# Nanobody substitutions against an HPr family protein

The target is an HPr family phosphocarrier protein from *Ligaoa zhengdingensis*.

Target sequence: MKQKSIVLEAPCDIYNSRARDLHYAIQESGGEVFIEKLSSHKSCRGTHLLPILSLGIEKGDQIRLSTSDGHTDLPDLVRVLYQ

Starting nanobody, the first baseline, numbered sequentially: EVQLQESGGGLVQAGGSLRLSCAASGSISRYFELGWYRQAPGKQREVVAVIIKGGGKAYVDSVKGRFTISRDNAKNTVYLQMNSLKPEDTAVYYCNVVLGRSGSGDEWGKGTLVTVSS

In silico complex, binder last:
């Protein structure tokens, strides 16, 4: 199974409601999605909200979203971050 | 809806550069997302790069630092500058626009072939 990943500059701080929105979108995808803050090399699974908050992602941070699930559309997750 | 026509594909040696253009038949400024996707023979179509209304960009990991997506709203054109090309970049490249934030209202071009020889 091919690993897919997308890299972007965070358009917002990923706290509170934005972290929740990302978490819910990942849950709805049904796939395994990992979120990484590149400067710290910290990553987590997006299936749990508290780990996402713990990454401490601020606007402008470089982040990576990854999945090995062929049906997870990474651009959909990127769009969630642009509210 | 808009019609999309890609151009700029062709044969290039590894390490070379190409610039893809996608001309739209109407305004692209109202679309939430513009993107480039590619499909290699026998593989699923995959995202290469997207540009979001407001200027944010995202790239697949394998092209980050080598490819640059851009747009010219006055010319209704989206571009993909591809540098340091590798044989694994060989694919048909498709332009895509997405009207809504939910992913609704998308349109696709017919594709342009990029072949990178070793």
């Amino acid at each position: 199974m091919k690993q897919k990943s997308i890299v972007l500059e965070a358009p917002c701080d990923i706290y509170n409601s934005r972290a929740r929105d990302l978490h819910y979108a990942i849950q709805e995808s049904g796939g395994e999605v990992f979120i990484e803050k590149l400067s710290s090399h910290k990553s987590c699974r997006g299936t749990h909200l508290l780990p996402i908050l713990s990454l401490g992602i601020e606007k402008g941070d470089q982040i990576r979203l990854s999945t090995s699930d062929g049906h997870t559309d990474l651009p959909d997750l990127v769009r969630v971050l642009y509210q | 809806e808009v019609q999309l026509q890609e151009s700029g594909g062709g044969l290039v040696q590894a390490g070379g550069s190409l610039r893809l253009s996608c001309a739209a038949s109407g305004s692209i400024s109202r679309y939430f997302e513009l993107g480039w996707y590619r499909q290699a023979p026998g593989k699923q179509r995959e995202v290469v790069a997207v540009i979001i209304k407001g200027g944010g960009k995202a790239y697949v990991d394998s092209v980050k630092g080598r490819f640059t997506i851009s747009r010219d709203n006055a010319k209704n054109t989206v571009y993909l500058q591809m540098n340091s090309l590798k044989p694994e970049d060989t694919a048909v490249y498709y332009c895509n626009v997405v009207l809504g934030r939910s992913g609704s209202g998308d349109e696709w071009g017919k594709g342009t072939l990029v072949t990178v020889s070793s």

All structures and effects on binding are computed, so read them as plausible estimates and not as measurements.

## Candidate 1

What happens when V98F and R101K enter CDR3 together?

Prediction: Predicted binding is much weaker. In the baseline, binder Val98 grazes target Arg79 and binder Arg101 rests against target Gln83. With a bulky ring at 98 and lysine at 101, no reliable pose emerges, and either substitution could be responsible.

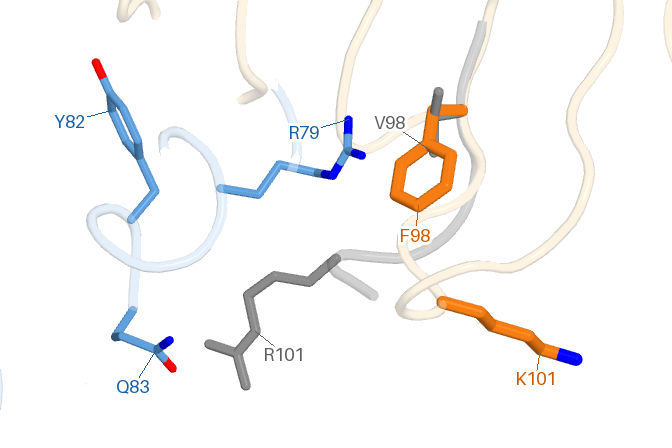
V98F and R101K overlaid on the baseline pose near target Arg79, Tyr82 and Gln83, with old side chains gray, new ones orange and target residues blue. Throughout, dashed lines are the polar contacts of just the one model drawn; the text goes by what most predictions agree on, which may be fewer bonds.

## Candidate 2

How does the single CDR3 substitution R101D fare?

Prediction: It ranks far lower. Where arginine packs against target Gln83, aspartate leaves the binding mode uncertain. Its shorter reach or negative charge may be the cause.

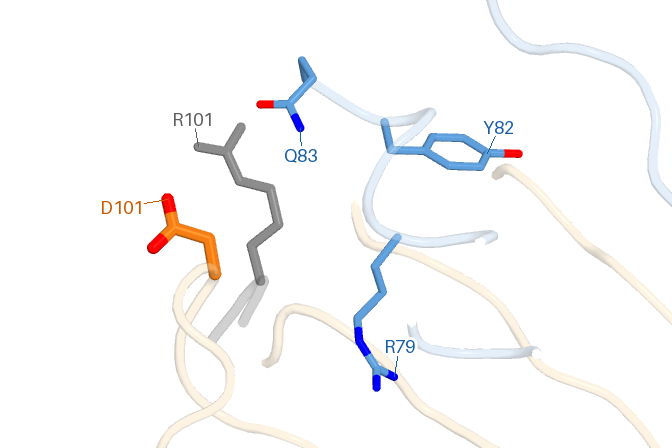
R101D overlaid on the baseline pose near target Arg79, Tyr82 and Gln83.

## Candidate 3

What does Y59V do in CDR2?

Prediction: Predicted binding is essentially unchanged, and Tyr59 stays. Both tyrosine and valine hydrogen-bond backbone to backbone with Val7, in a target strand. This bond needs no particular side chain, which probably explains the tolerance.

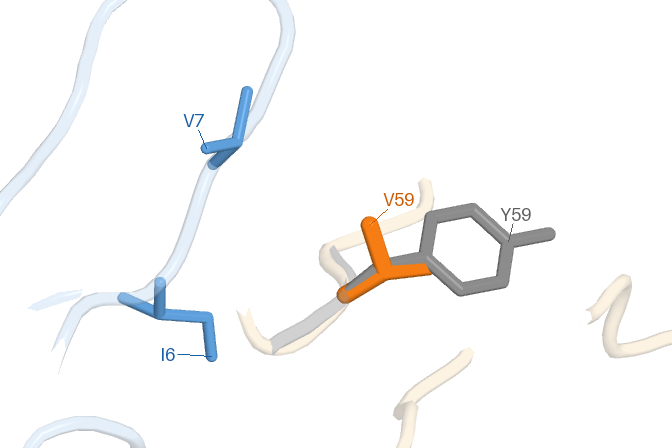
Y59V beside target Ile6 and Val7.

## Candidate 4

What follows from F32Y in CDR1?

Prediction: This is a far poorer predicted binder. Binder Phe32 lies against target Arg79 and Tyr82, whereas the tyrosine version has no dependable pose. The only addition is a hydroxyl, suggesting that this spot poorly accommodates extra length or polarity at the ring's tip.

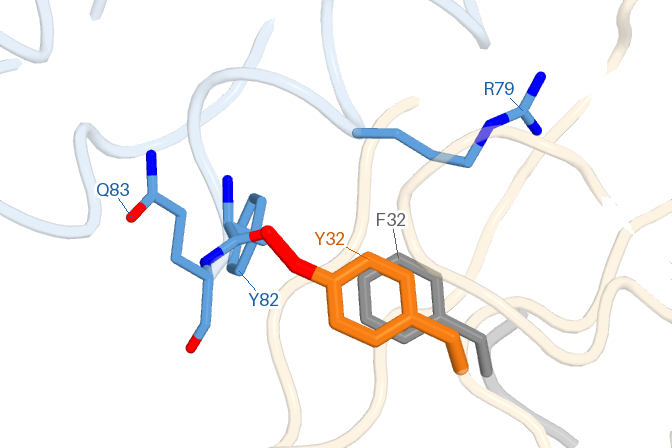
F32Y beside target Arg79, Tyr82 and Gln83.

## Candidate 5

How does F32L in CDR1 combine with I52S in CDR2?

Prediction: Predicted binding is greatly reduced. Binder Phe32 and Ile52 both pack against target Tyr82, and shrinking them together leaves no trustworthy placement. Lost nonpolar surface is a plausible reason, though their separate contributions are unknown.

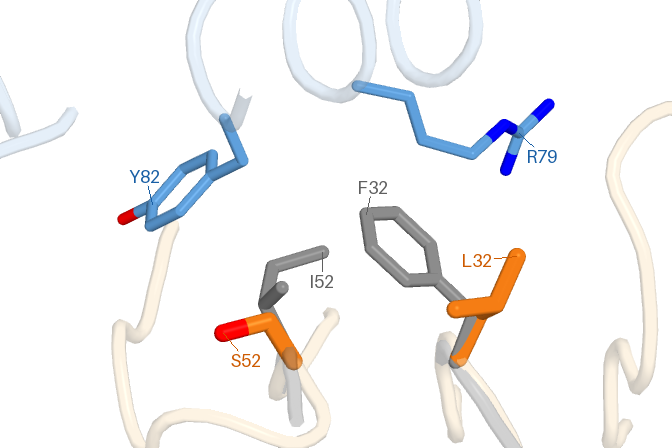
F32L and I52S overlaid on the baseline pose near target Arg79 and Tyr82.

## Candidate 6

What is the effect of G56N with K57T in CDR2?

Prediction: The pair is predicted to be very harmful. Binder Gly56 only brushes target Tyr82, and binder Lys57 skims target Val7, Leu8, Glu9 and Tyr82. Such light contacts do not explain why the pose becomes uncertain, although the loop may need glycine's flexibility.

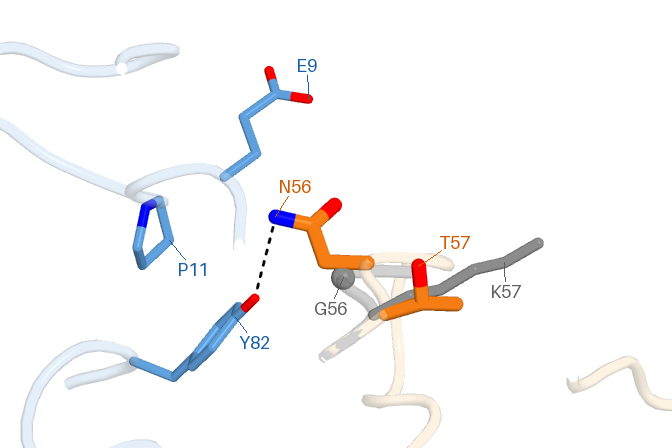
G56N and K57T near target Glu9, Pro11 and Tyr82.

## Candidate 7

Where does S102G in CDR3 rank?

Prediction: It ranks lower. Binder Ser102 makes glancing contact with target Arg79, while glycine has no consistent contact. So small a loss hardly explains the outcome, but a looser loop might contribute.

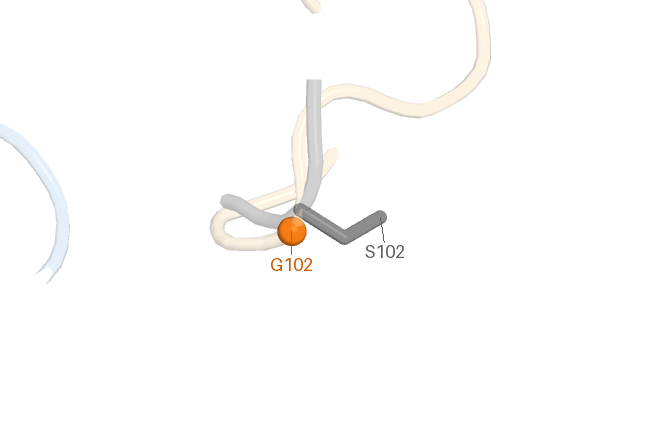
S102G, with no target residue close enough to be drawn.

## Candidate 8

What comes of pairing K57I and A58G in CDR2?

Prediction: Predicted binding falls sharply. Binder Lys57 is peripheral, but Ala58 packs against target Ile6 and Val78, bridging a strand and a helix. The candidate has no well-defined pose. Removing alanine's methyl could leave a nonpolar gap, though K57I may matter too.

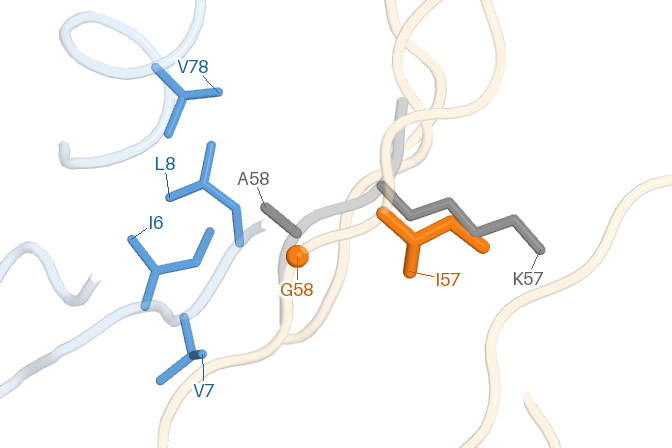
K57I and A58G near target Ile6, Val7, Leu8 and Val78.

## Candidate 9

How does E33K in CDR1 affect the design?

Prediction: The result is a much poorer predicted binder. Binder Glu33 packs against target Arg79 and forms a salt bridge with it. Lysine yields no reliable pose, plausibly because its positive charge repels the arginine.

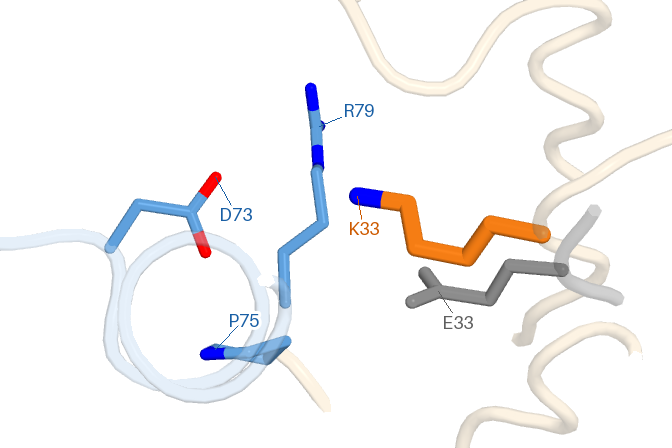
E33K near target Asp73, Pro75 and Arg79.

## Candidate 10

How does E33Q in CDR1 affect the design?

Prediction: Predicted binding is improved, and this becomes the baseline. Glutamine keeps the packing against target Arg79 and exchanges the salt bridge for a hydrogen bond. A neutral amide may suit this spot because it costs less to shield from water than a carboxylate.

Elsewhere, binder Val50 gains packing with target Pro75, and binder Ile52 with target Val78. Binder Arg101 now hydrogen-bonds to the target's Arg79 backbone, while binder Asp61 stops packing against target Ser5.

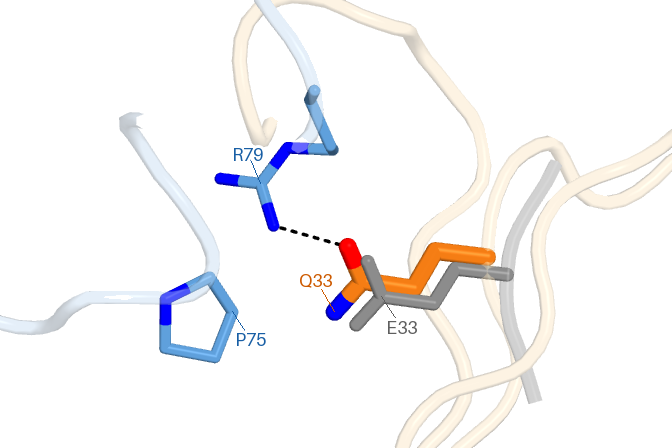
E33Q beside target Pro75 and Arg79.

## Candidate 11

What happens with I52M in CDR2 and G100N in CDR3?

Prediction: Predicted binding is stronger, so both substitutions join Gln33 in the baseline. Binder Ile52 contacts target Val78 and Tyr82, whereas the longer, flexible methionine lies against target Arg79 and Tyr82. Binder Asn100, like the glycine before it, only grazes Arg79, but binder Val98 now packs against that arginine. Closer packing around Arg79 may explain the gain, which cannot be assigned to either substitution alone.

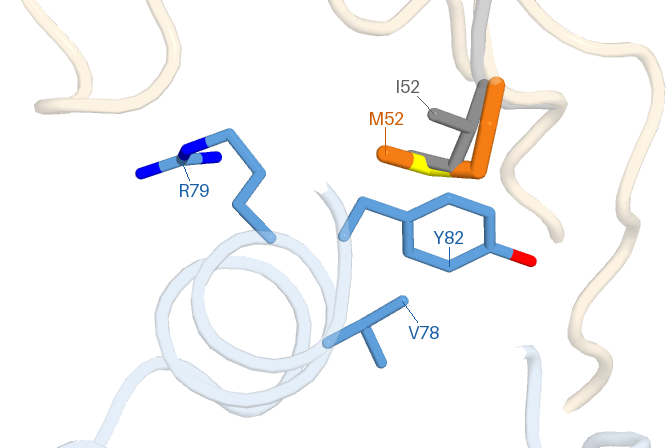
I52M beside target Val78, Arg79 and Tyr82.

## Candidate 12

What does V98D do in CDR3?

Prediction: Predicted binding is weaker. Aspartate replaces valine's packing against target Arg79 with a salt bridge. Binder Gln33 gains a hydrogen bond to the backbone of target Pro75, and binder Tyr37 packs against that proline. However, binder Arg101 moves away from the like-charged target Arg18 and loses hydrogen bonds to the target backbone at Arg79 and Val80. The new charge pair apparently does not repay the lost packing and hydrogen bonds.

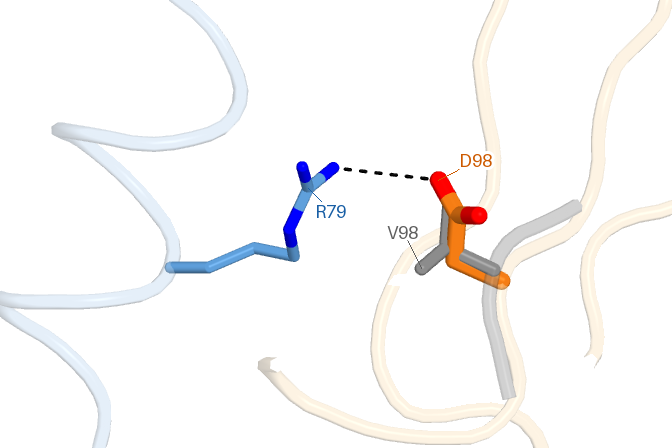
V98D beside target Arg79.

## Candidate 13

How do F32N in CDR1 and G56R in CDR2 fare together?

Prediction: The candidate ranks far lower. In this baseline, binder Phe32 packs against target Arg79, Tyr82 and Gln83, while binder Gly56 just reaches Tyr82. After the substitutions the pose is uncertain. A small polar asparagine may not replace the ring, or arginine may crowd the glycine's position.

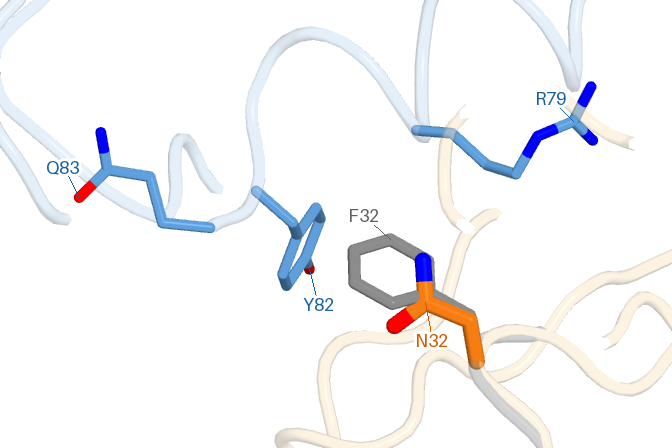
F32N overlaid on the baseline pose near target Arg79, Tyr82 and Gln83.

## Candidate 14

What follows from Y59K in CDR2 with R101L in CDR3?

Prediction: The combination is predicted to be harmful. Binder Lys59 preserves the backbone bond to target Val7. In this baseline, binder Arg101 forms a salt bridge with target Asp21 and hydrogen-bonds to the target backbone at Arg79, Val80 and Tyr82. Leucine retains its own backbone bond to Arg79 and packs against Arg79 and Gln83, but cannot make polar side-chain contacts.

Binder Ala58 gains packing with target Val78, while binder Phe32 loses target Gln83. The contacts point toward R101L as the cause without isolating it.

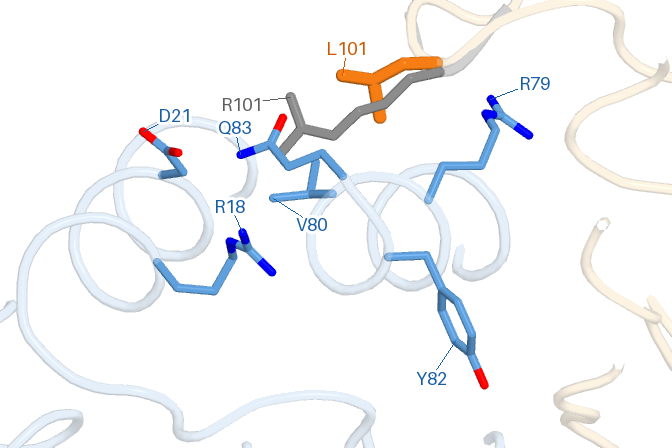
R101L near target Arg18, Asp21, Arg79, Val80, Tyr82 and Gln83.

## Candidate 15

What is the effect of Y59F in CDR2?

Prediction: Predicted binding stays about level, and the baseline stands. The backbone bond to target Val7 persists, although binder Phe32 loses its packing with target Gln83. As with valine, the side chain at 59 seems to matter little.

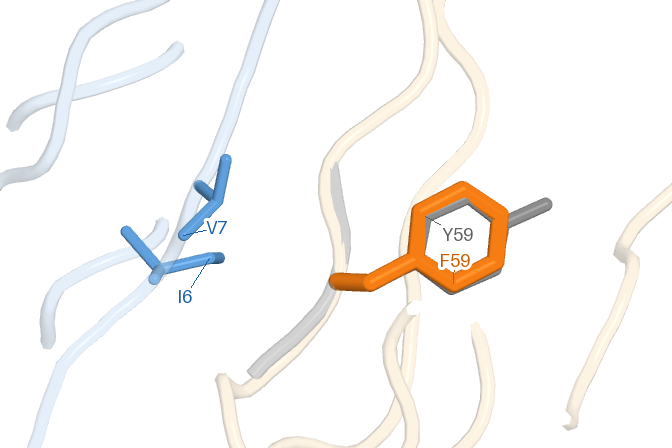
Y59F beside target Ile6 and Val7.

## Candidate 16

How does F32M in CDR1 combine with R101Q in CDR3?

Prediction: The pair is predicted to be harmless but offers no clear gain, so it is not carried forward. Methionine covers target Arg79, Tyr82 and Gln83, as phenylalanine does. Glutamine keeps its backbone bond to target Arg79 and packs against Arg79, Val80 and Gln83. It gives up arginine's side-chain hydrogen bonds and the salt bridge to target Asp21, but also avoids the like charge of target Arg18.

Binder Gln33 gains a hydrogen bond to the target's Pro75 backbone, and binder Met52 packs against target Val78. These gains and losses may roughly cancel.

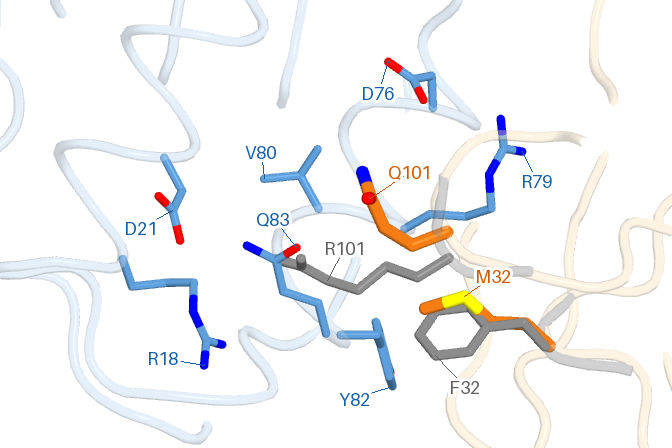
F32M and R101Q near target Arg18, Asp21, Arg79, Val80, Tyr82 and Gln83.

## What this target wants

The best design is candidate 11, carrying E33Q, I52M and G100N. It is a far better predicted binder than the start, with a confidently modelled interface.

Final sequence: EVQLQESGGGLVQAGGSLRLSCAASGSISRYFQLGWYRQAPGKQREVVAVIMKGGGKAYVDSVKGRFTISRDNAKNTVYLQMNSLKPEDTAVYYCNVVLNRSGSGDEWGKGTLVTVSS

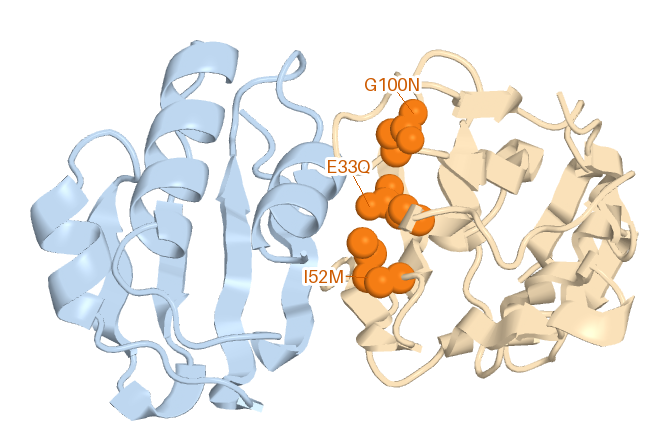
The final complex, with the target pale blue, the binder pale orange and side chains that differ from the start as orange spheres.

The predictions favor surrounding target Arg79 and Tyr82 with uncharged side chains: phenylalanine or possibly methionine at binder position 32, glutamine at 33, methionine at 52 (tested only alongside Asn100) and valine at 98. At 101 they favor a long polar residue, either arginine reaching target Asp21 and the nearby Arg79 to Tyr82 backbone, or glutamine in combination with Met32.

Along the target's strands, binder position 59 supplies a backbone bond to Val7 and tolerates tyrosine, phenylalanine or valine. Binder Asp61, never varied, bonds to target Ser5 and Arg64. Small nonpolar binder residues Val47, Val50 and Ala58 cover the patch formed by target Ile6 and Pro75.

The predictions argue against Tyr32, Lys33, Asp98, Asp101 and Gly102 in the binder, and suggest caution at 56 to 58, where every paired change ranks far lower. Above all, they favor close packing around target Arg79 over a salt bridge to it.